# Minibinder variants against a Saliniramus Zn-ribbon protein

The target is a putative nucleic-acid-binding protein containing a Zn-ribbon, from Saliniramus.

Target sequence: MGTAKDLYREGCRKGELRLFKCSECGALEAFARDFCPRCGAPDPSTVRAGGRGVVAAITVAHIAPDPQYRARVPYGICLVDLEEGVRVMGNCSPGIAVGDHVELSFAERGEAYLLQFTATGDEDR

Starting binder: SQEEMEKAAEEVVKELVKKYVEKKFKGKKAKKIIKLIKEFGEQIFFLYVYLSDDPKGQKKKAKKLLEIVVKDLVKKFDKQ

Predicted starting complex, target first:
């Protein structure tokens, strides 16, 4: 069944990241799954992520695995801890550091459901 | 499969850890690098393979990208 997969892809096409919330136990997951990994319940609901988070890891790609990215090397690939408590991967500036505050800025890529994160300012408000 | 995607990711992670990590790092540093490789691997295979309508073609791209990530992680940890 591709229901969770379809919901995720639909969100990305609309420029939003959909997280998956278990209807029974409330567990929140970034990965589209058919069954809740905590309690086994099917048919999760979706929640739109706010898109803000903190960088947990950063790598830099100097070679592109996909031809359409060759002009964009070097680029960053990061793991981000979203405010909602889930970890996701996205592309970013190669200068991004662990601990930086970032927000989701969905970029059109054509082929893939890629997330793009950009650094936020030091503004507290 | 979701199970097939997860198995494929695990196989590639094991291969890359053996190739790039086991000879260079020990103890806590090795554990940290391996954990990151697994996390990046899960995300890469989810985005490239699970969400794709062409999972076989995308497995090659996923493996190539994960290898690029692993080489950069090894370089970064080697500097610490």

All structures and binding changes here are computed predictions, not measurements.

## 1. E42Q

The starting binder is the first working design. E42Q removes the charge from its Glu42, which lies on helix 2 against target Phe31. The predicted call is no real change in binding. Gln42 has no lasting target contact, which suggests that Glu42 contributes little.

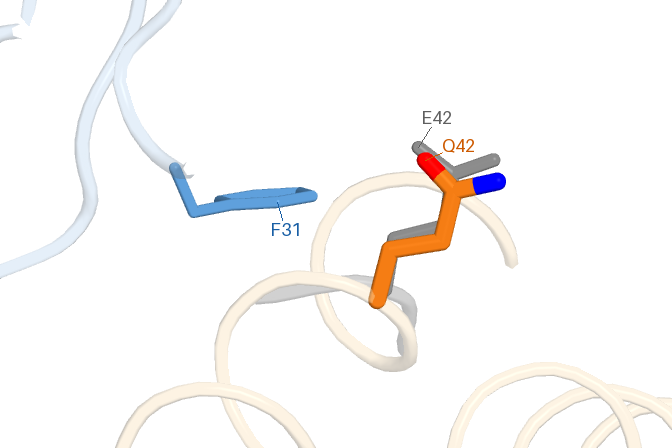
E42Q beside target Phe31, with the old side chain in gray, the new one in orange and the target in blue. In every panel, a dashed line is a polar contact in that particular model; a bond that most other predictions lack is treated as absent in the text.

## 2. K64N

This swap shortens binder Lys64, which rests on target Pro65 from helix 3. According to the prediction, the variant binds about as well as the working design. Asn64 only grazes Pro65, while binder Tyr48 settles against target Leu114. These shifts may be minor or may cancel out.

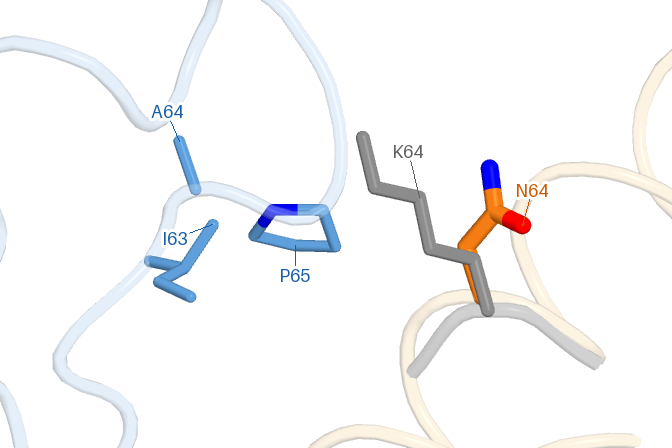
K64N near target Ile63, Ala64 and Pro65.

## 3. E6D+F46N

Binder Glu6, on helix 1, forms a salt bridge with target Arg33. Binder Phe46, on helix 2, covers target Tyr8, Phe31 and Ala32. Modelled in complex with the target, the variant seems no different as a binder.

Asp6 keeps the bridge, while Asn46 retains only Phe31. Binder Tyr50 gains a hydrogen bond to the backbone of target Ala32, possibly offsetting the lost packing.

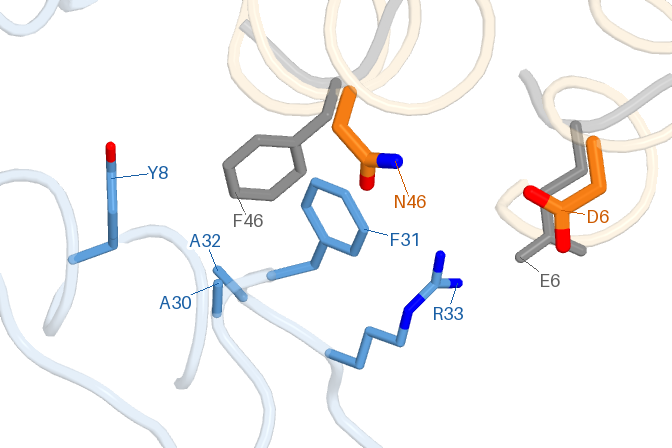
E6D+F46N with target Tyr8, Phe31, Ala32 and Arg33.

## 4. V69S

Binder Val69 sits on helix 3, against target Thr59. Introducing V69S is predicted to lower affinity sharply. The variant cannot be placed reliably on the target, so its contacts are unknown. Serine is smaller and more polar than valine, and may weaken either the nonpolar packing over Thr59 or the binder's own helical bundle.

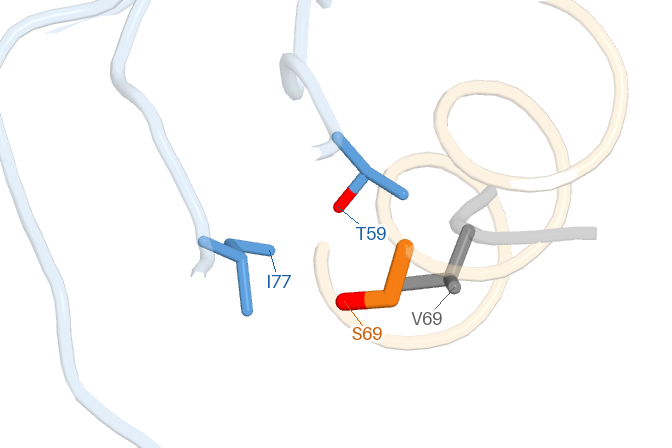
V69S laid onto the earlier design's pose, near target Thr59 and Ile77.

## 5. E39P+D72Y

Binder Glu39, on helix 2, makes a salt bridge with target Arg87. Binder Asp72, on helix 3, lies against target Thr59 and Val60 and hydrogen-bonds to the Val60 backbone. The predicted call is reduced binding.

Pro39 meets target Leu79 and Tyr72 still covers Thr59 and Val60, but the bridge and the hydrogen bond are gone. Proline may also distort helix 2. Either swap, or both, could be responsible.

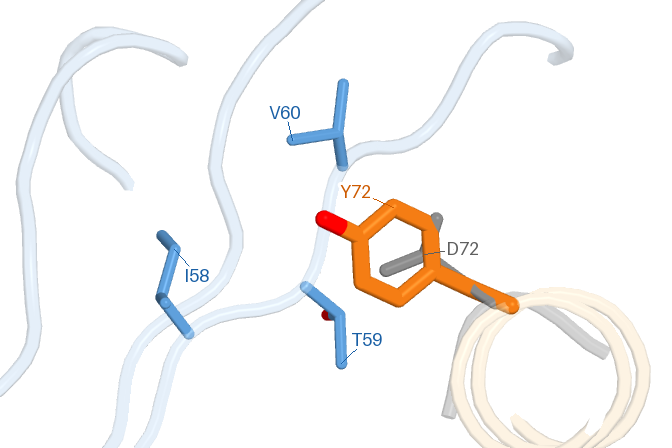
D72Y with target Ile58, Thr59 and Val60.

## 6. Y50F

Binder Tyr50, late in helix 2, leans on target Lys5 and hydrogen-bonds to it through its own backbone. According to the prediction, the Y50F variant binds much like the working design. Phe50 preserves both interactions, presumably because neither needs the hydroxyl.

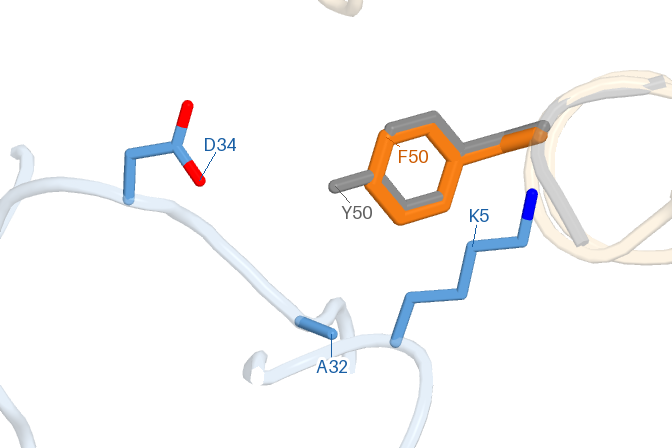
Y50F near target Lys5, Ala32 and Asp34.

## 7. L47D+Y48F

On binder helix 2, Leu47 brushes target Tyr8, Met89 and Tyr113, and its neighbor Tyr48 skims target Pro65 and Leu114. In the modelled complex, the variant appears neither stronger nor weaker. Asp47 just reaches target Met89, and Phe48 just reaches target Tyr69. With such light contacts before and after, there is probably little to lose.

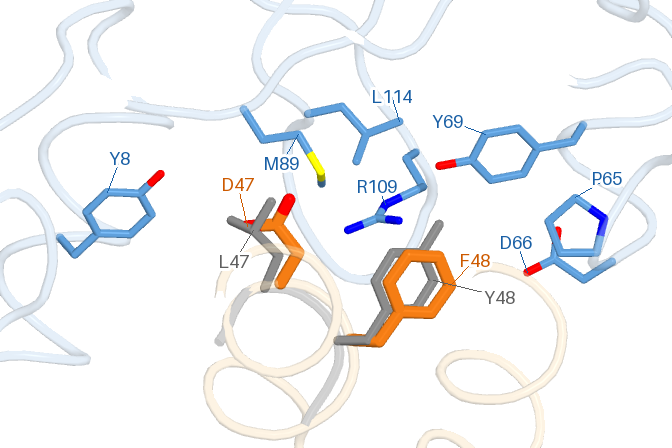
L47D+Y48F with target Tyr8, Pro65, Tyr69, Met89 and Leu114.

## 8. Q43K

Binder Gln43, on helix 2, nestles against target Phe31, Val88 and Met89 and hydrogen-bonds to the backbone of Arg87 and Met89. Introducing Q43K leaves predicted affinity about where it is.

Lys43 loses the hydrogen bonds but extends its packing to target Leu79 and Arg87, and binder Lys76 bonds to the backbone of target Ile58. The gains may balance the loss.

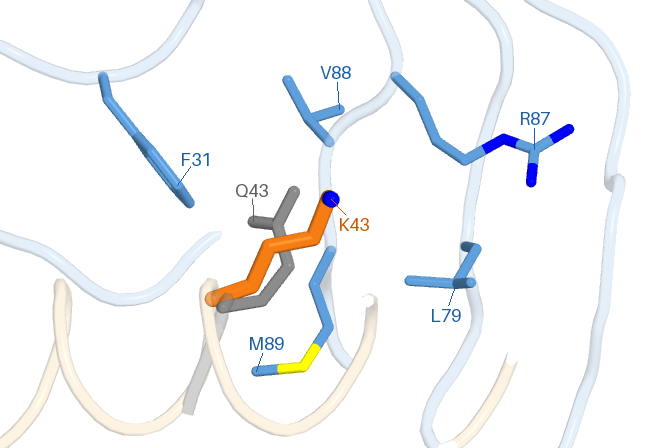
Q43K among target Phe31, Leu79, Arg87, Val88 and Met89.

## 9. F40V+F46I

Both swaps remove rings from binder helix 2. Phe40 spans target Ala57, Thr59, Ile77, Leu79 and Met89, while Phe46 covers target Tyr8, Phe31 and Ala32. The predicted call is greatly reduced binding.

Val40 reaches only Leu79, and Ile46 only Phe31. Uncovering the largely nonpolar patch beneath Phe40 is a plausible cause, since variant 3 tolerates losing the ring at 46. Neither swap is tested alone, however, and both add beta-branched side chains, which can strain a helix.

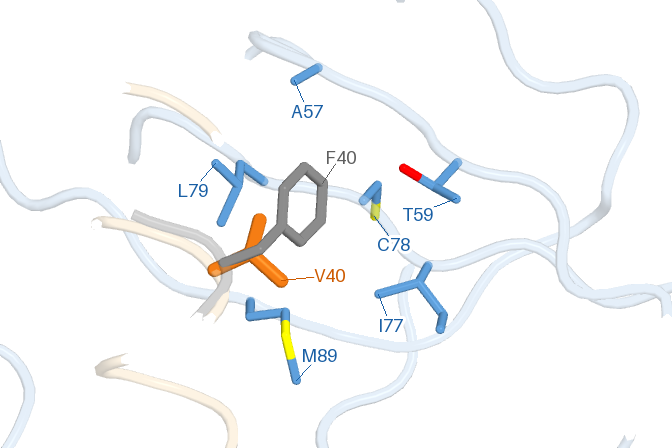
F40V over target Ala57, Thr59, Ile77, Leu79 and Met89.

## 10. Q43S+F46W

This variant shrinks binder Gln43, which bonds to the target backbone at Arg87 and Met89, and enlarges binder Phe46, which lies on target Tyr8, Phe31 and Ala32. According to the prediction, it binds no differently from the working design. Ser43 keeps only its packing with Met89, and Trp46 only Phe31. The contacts do not explain why these losses are tolerated.

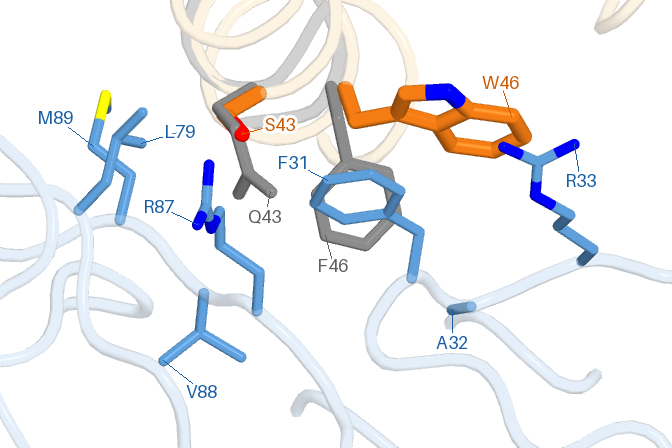
Q43S+F46W with target Phe31, Ala32, Arg87 and Met89.

## 11. Y50F+S52E

Binder Tyr50 rests on target Lys5, which binder Ser52 only brushes from the loop after helix 2. Modelled with the target, the variant seems to match the working design. Phe50 keeps Lys5 and adds target Ala32. Glu52 merely grazes target Lys5, Arg9 and Tyr113, so its charge apparently finds no firm partner.

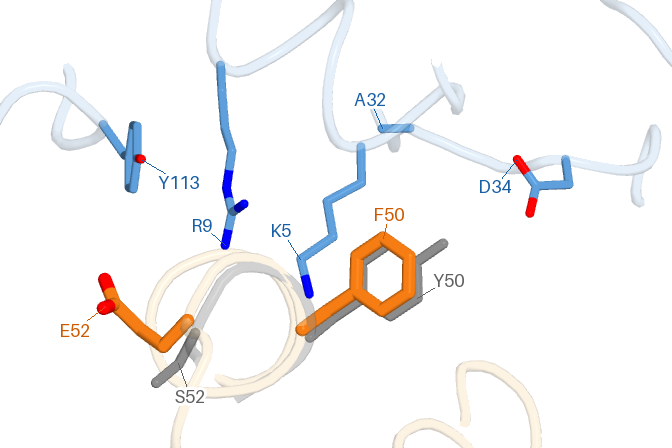
Y50F+S52E near target Lys5, Arg9, Ala32 and Tyr113.

## 12. L47Q

Binder Leu47, on helix 2, makes only glancing contact with target Tyr8, Met89 and Tyr113. Introducing L47Q raises predicted affinity, and the variant becomes the working design.

Gln47 hydrogen-bonds to the Met89 backbone, and binder Tyr48 settles onto target Leu114. Glutamine probably has the reach and the amide needed to satisfy an exposed backbone group on this strand. The shorter aspartate in variant 7 makes no such bond, so polarity alone seems insufficient.

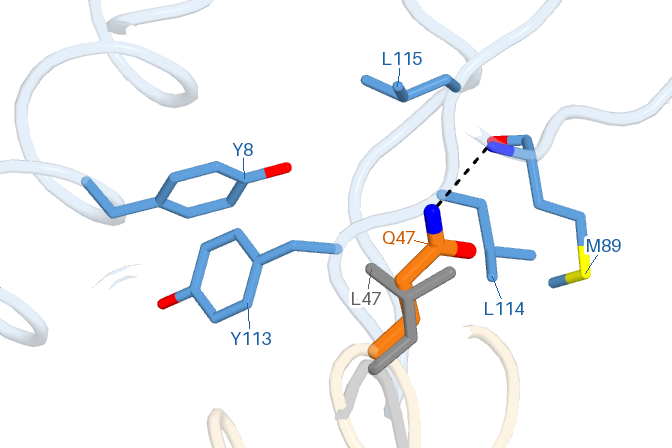
L47Q with target Tyr8, Met89, Tyr113 and Leu114.

## 13. L36I

Binder Leu36, on helix 2, lightly touches target Ala57 and Leu79. The predicted call for L36I is unchanged binding. Ile36 grazes only Ala57, and reshaping a nonpolar side chain so loosely engaged probably matters little.

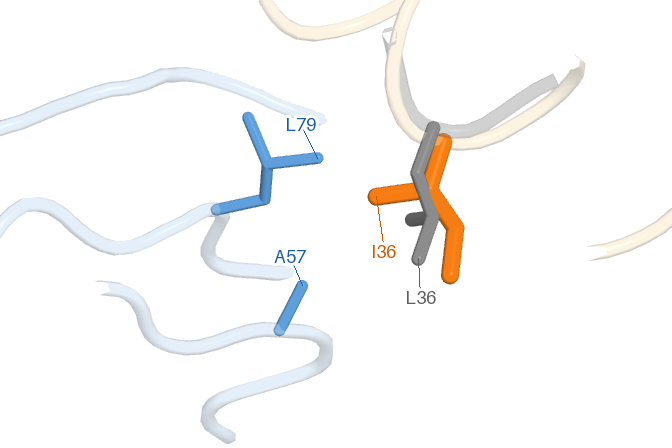
L36I beside target Ala57 and Leu79.

## 14. Y48R

In the working design, Tyr48 on helix 2 lies against target Leu114. According to the prediction, the Y48R variant binds about equally well. Arg48 gives up that packing and hydrogen-bonds to target Tyr69, which looks like an even trade.

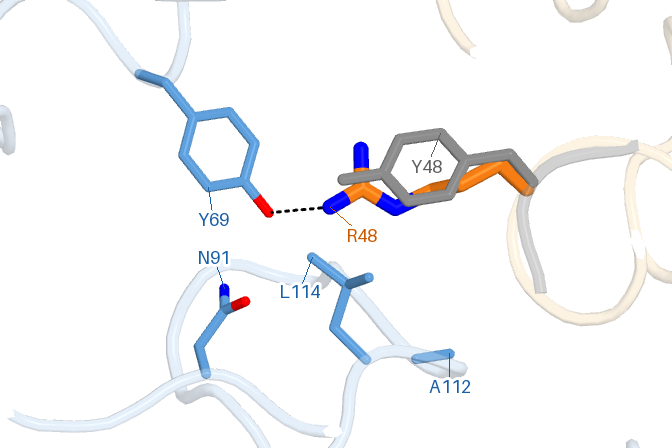
Y48R with target Tyr69, Asn91, Ala112 and Leu114.

## 15. F46Y

This swap adds a hydroxyl to binder Phe46, the ring over target Tyr8, Phe31 and Ala32. In the modelled complex, the variant is seemingly no different as a binder. Tyr46 keeps Phe31 and bonds to the Ala32 backbone but leaves Tyr8. As with asparagine and tryptophan, the position appears to accept a new side chain without benefit.

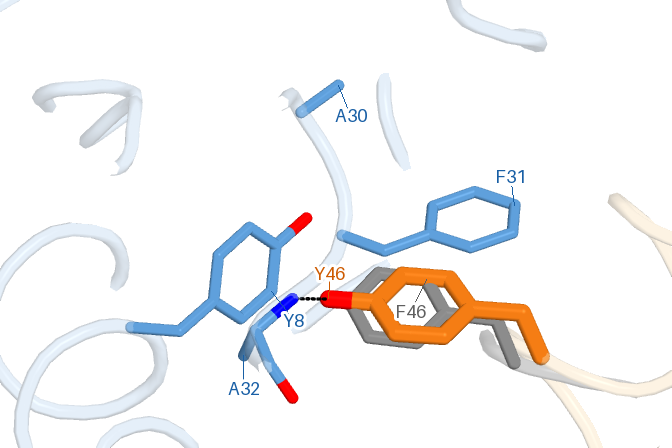
F46Y near target Tyr8, Ala30, Phe31 and Ala32.

## 16. Q2M+K61L

Binder Gln2, on helix 1, leans on target Arg33. Binder Lys61, on helix 3, lies against target Asp66 and forms a salt bridge with it. Introducing Q2M+K61L raises predicted affinity, and both swaps join L47Q in the working design.

Met2 contacts target Ala32 and Arg33, Leu61 covers target Pro65 and Asp66, and binder Tyr50 bonds to the Ala32 backbone. Added nonpolar packing may outweigh a salt bridge that competes with water, though the two swaps' contributions cannot be separated.

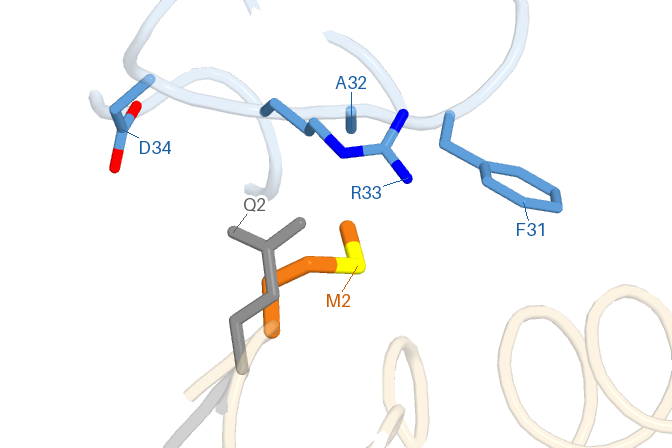
Q2M with target Phe31, Ala32, Arg33 and Asp34.

## 17. S1G+L65Q

Ser1, at the binder's N terminus, has no stable target contact. Binder Leu65, on helix 3, sits against target Pro65 and Ile77. The predicted call is enhanced binding, and both swaps are carried into the working design.

Gln65 preserves that packing and adds a hydrogen bond to target Tyr75, while Gly1 remains unengaged. Binder Phe40 gains target Cys78, and binder Ile68 loses target Ile63. The new bond is a plausible reason for the gain, but L65Q is not tested alone.

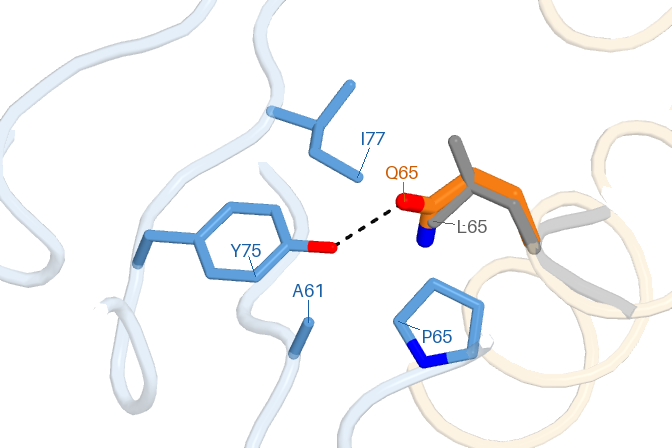
L65Q among target Ala61, Pro65, Tyr75 and Ile77.

## 18. L61M

Binder Leu61 now covers target Pro65, Asp66 and Tyr69. According to the prediction, the L61M variant binds on a par with the working design. Met61 meets the same residues, and binder Ile68 regains target Ile63. A nonpolar side chain of similar size seems to serve equally well.

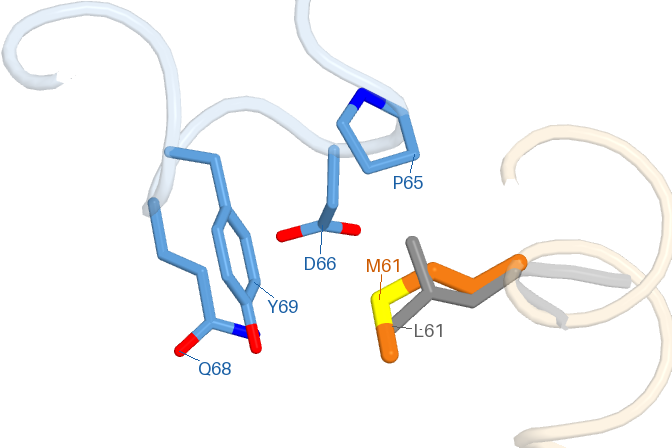
L61M with target Pro65, Asp66, Gln68 and Tyr69.

## 19. Y48F+K76Q

Binder Tyr48 rests on target Leu114, while binder Lys76, on helix 3, skims target Ile58, Thr59 and Val60. Modelled in complex, the variant seems no stronger or weaker than the working design. Phe48 only brushes target Tyr69 and Leu114, and Gln76 hydrogen-bonds to the Ile58 backbone. The looser packing and the new bond may offset each other.

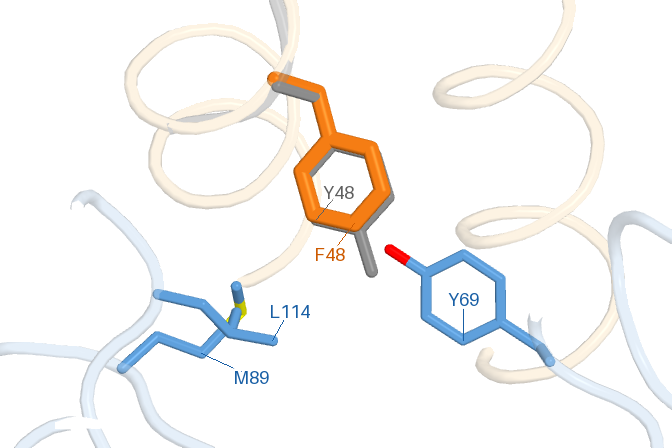
Y48F near target Tyr69, Met89 and Leu114.

## The final design

The best design is variant 17, which carries S1G+Q2M+L47Q+K61L+L65Q. It is predicted to bind far better than the starting binder, and its interface is modelled with confidence.

Final sequence: GMEEMEKAAEEVVKELVKKYVEKKFKGKKAKKIIKLIKEFGEQIFFQYVYLSDDPKGQKKLAKKQLEIVVKDLVKKFDKQ

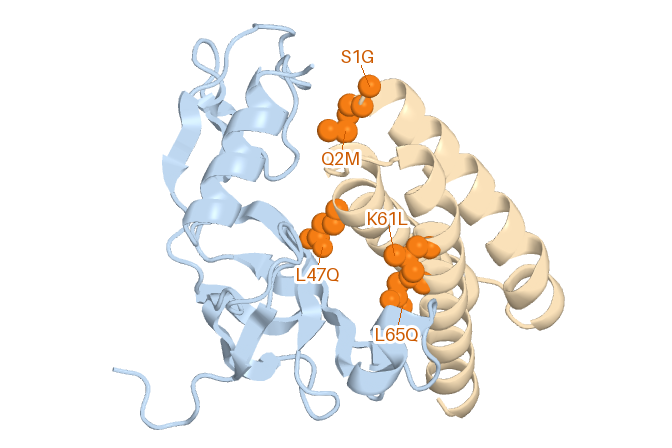
The whole final complex, with the target in pale blue, the binder in pale orange and the side chains that differ from the start as orange spheres.

## What this target wants from a binder

The predictions favor nonpolar cover for the target's strands around Thr59, Ile77, Leu79 and Met89. Binder Phe40 spans this patch, flanked by Ile44, Val69 and Leu73. A large ring at 40 and a nonpolar residue at 69 look worth keeping, since the largest predicted losses come from V69S and F40V+F46I.

Around that patch, they favor polar side chains that reach a definite partner. The clearest case is binder Gln47, bonded to the backbone of target Met89. Binder Gln65, bonded to target Tyr75, fits the same idea, though it arrives in a paired swap. Acidic residues at binder positions 39 and 72 hold target Arg87 and the Val60 backbone, and replacing them together with proline and tyrosine is best avoided. A new hydrogen bond is no guarantee, as those from binder positions 46, 48 and 76 come with lost packing and no predicted gain.

Toward the edges, the predictions favor leucine or methionine at binder position 61, over the target's Pro65 loop, together with methionine at position 2, beside target Arg33. Binder positions 6, 36, 42, 43, 48, 50, 52, 64 and 76 tolerate the swaps tried, as does 46 with asparagine, tryptophan or tyrosine, so even a residue with broad contacts need not be essential to predicted binding.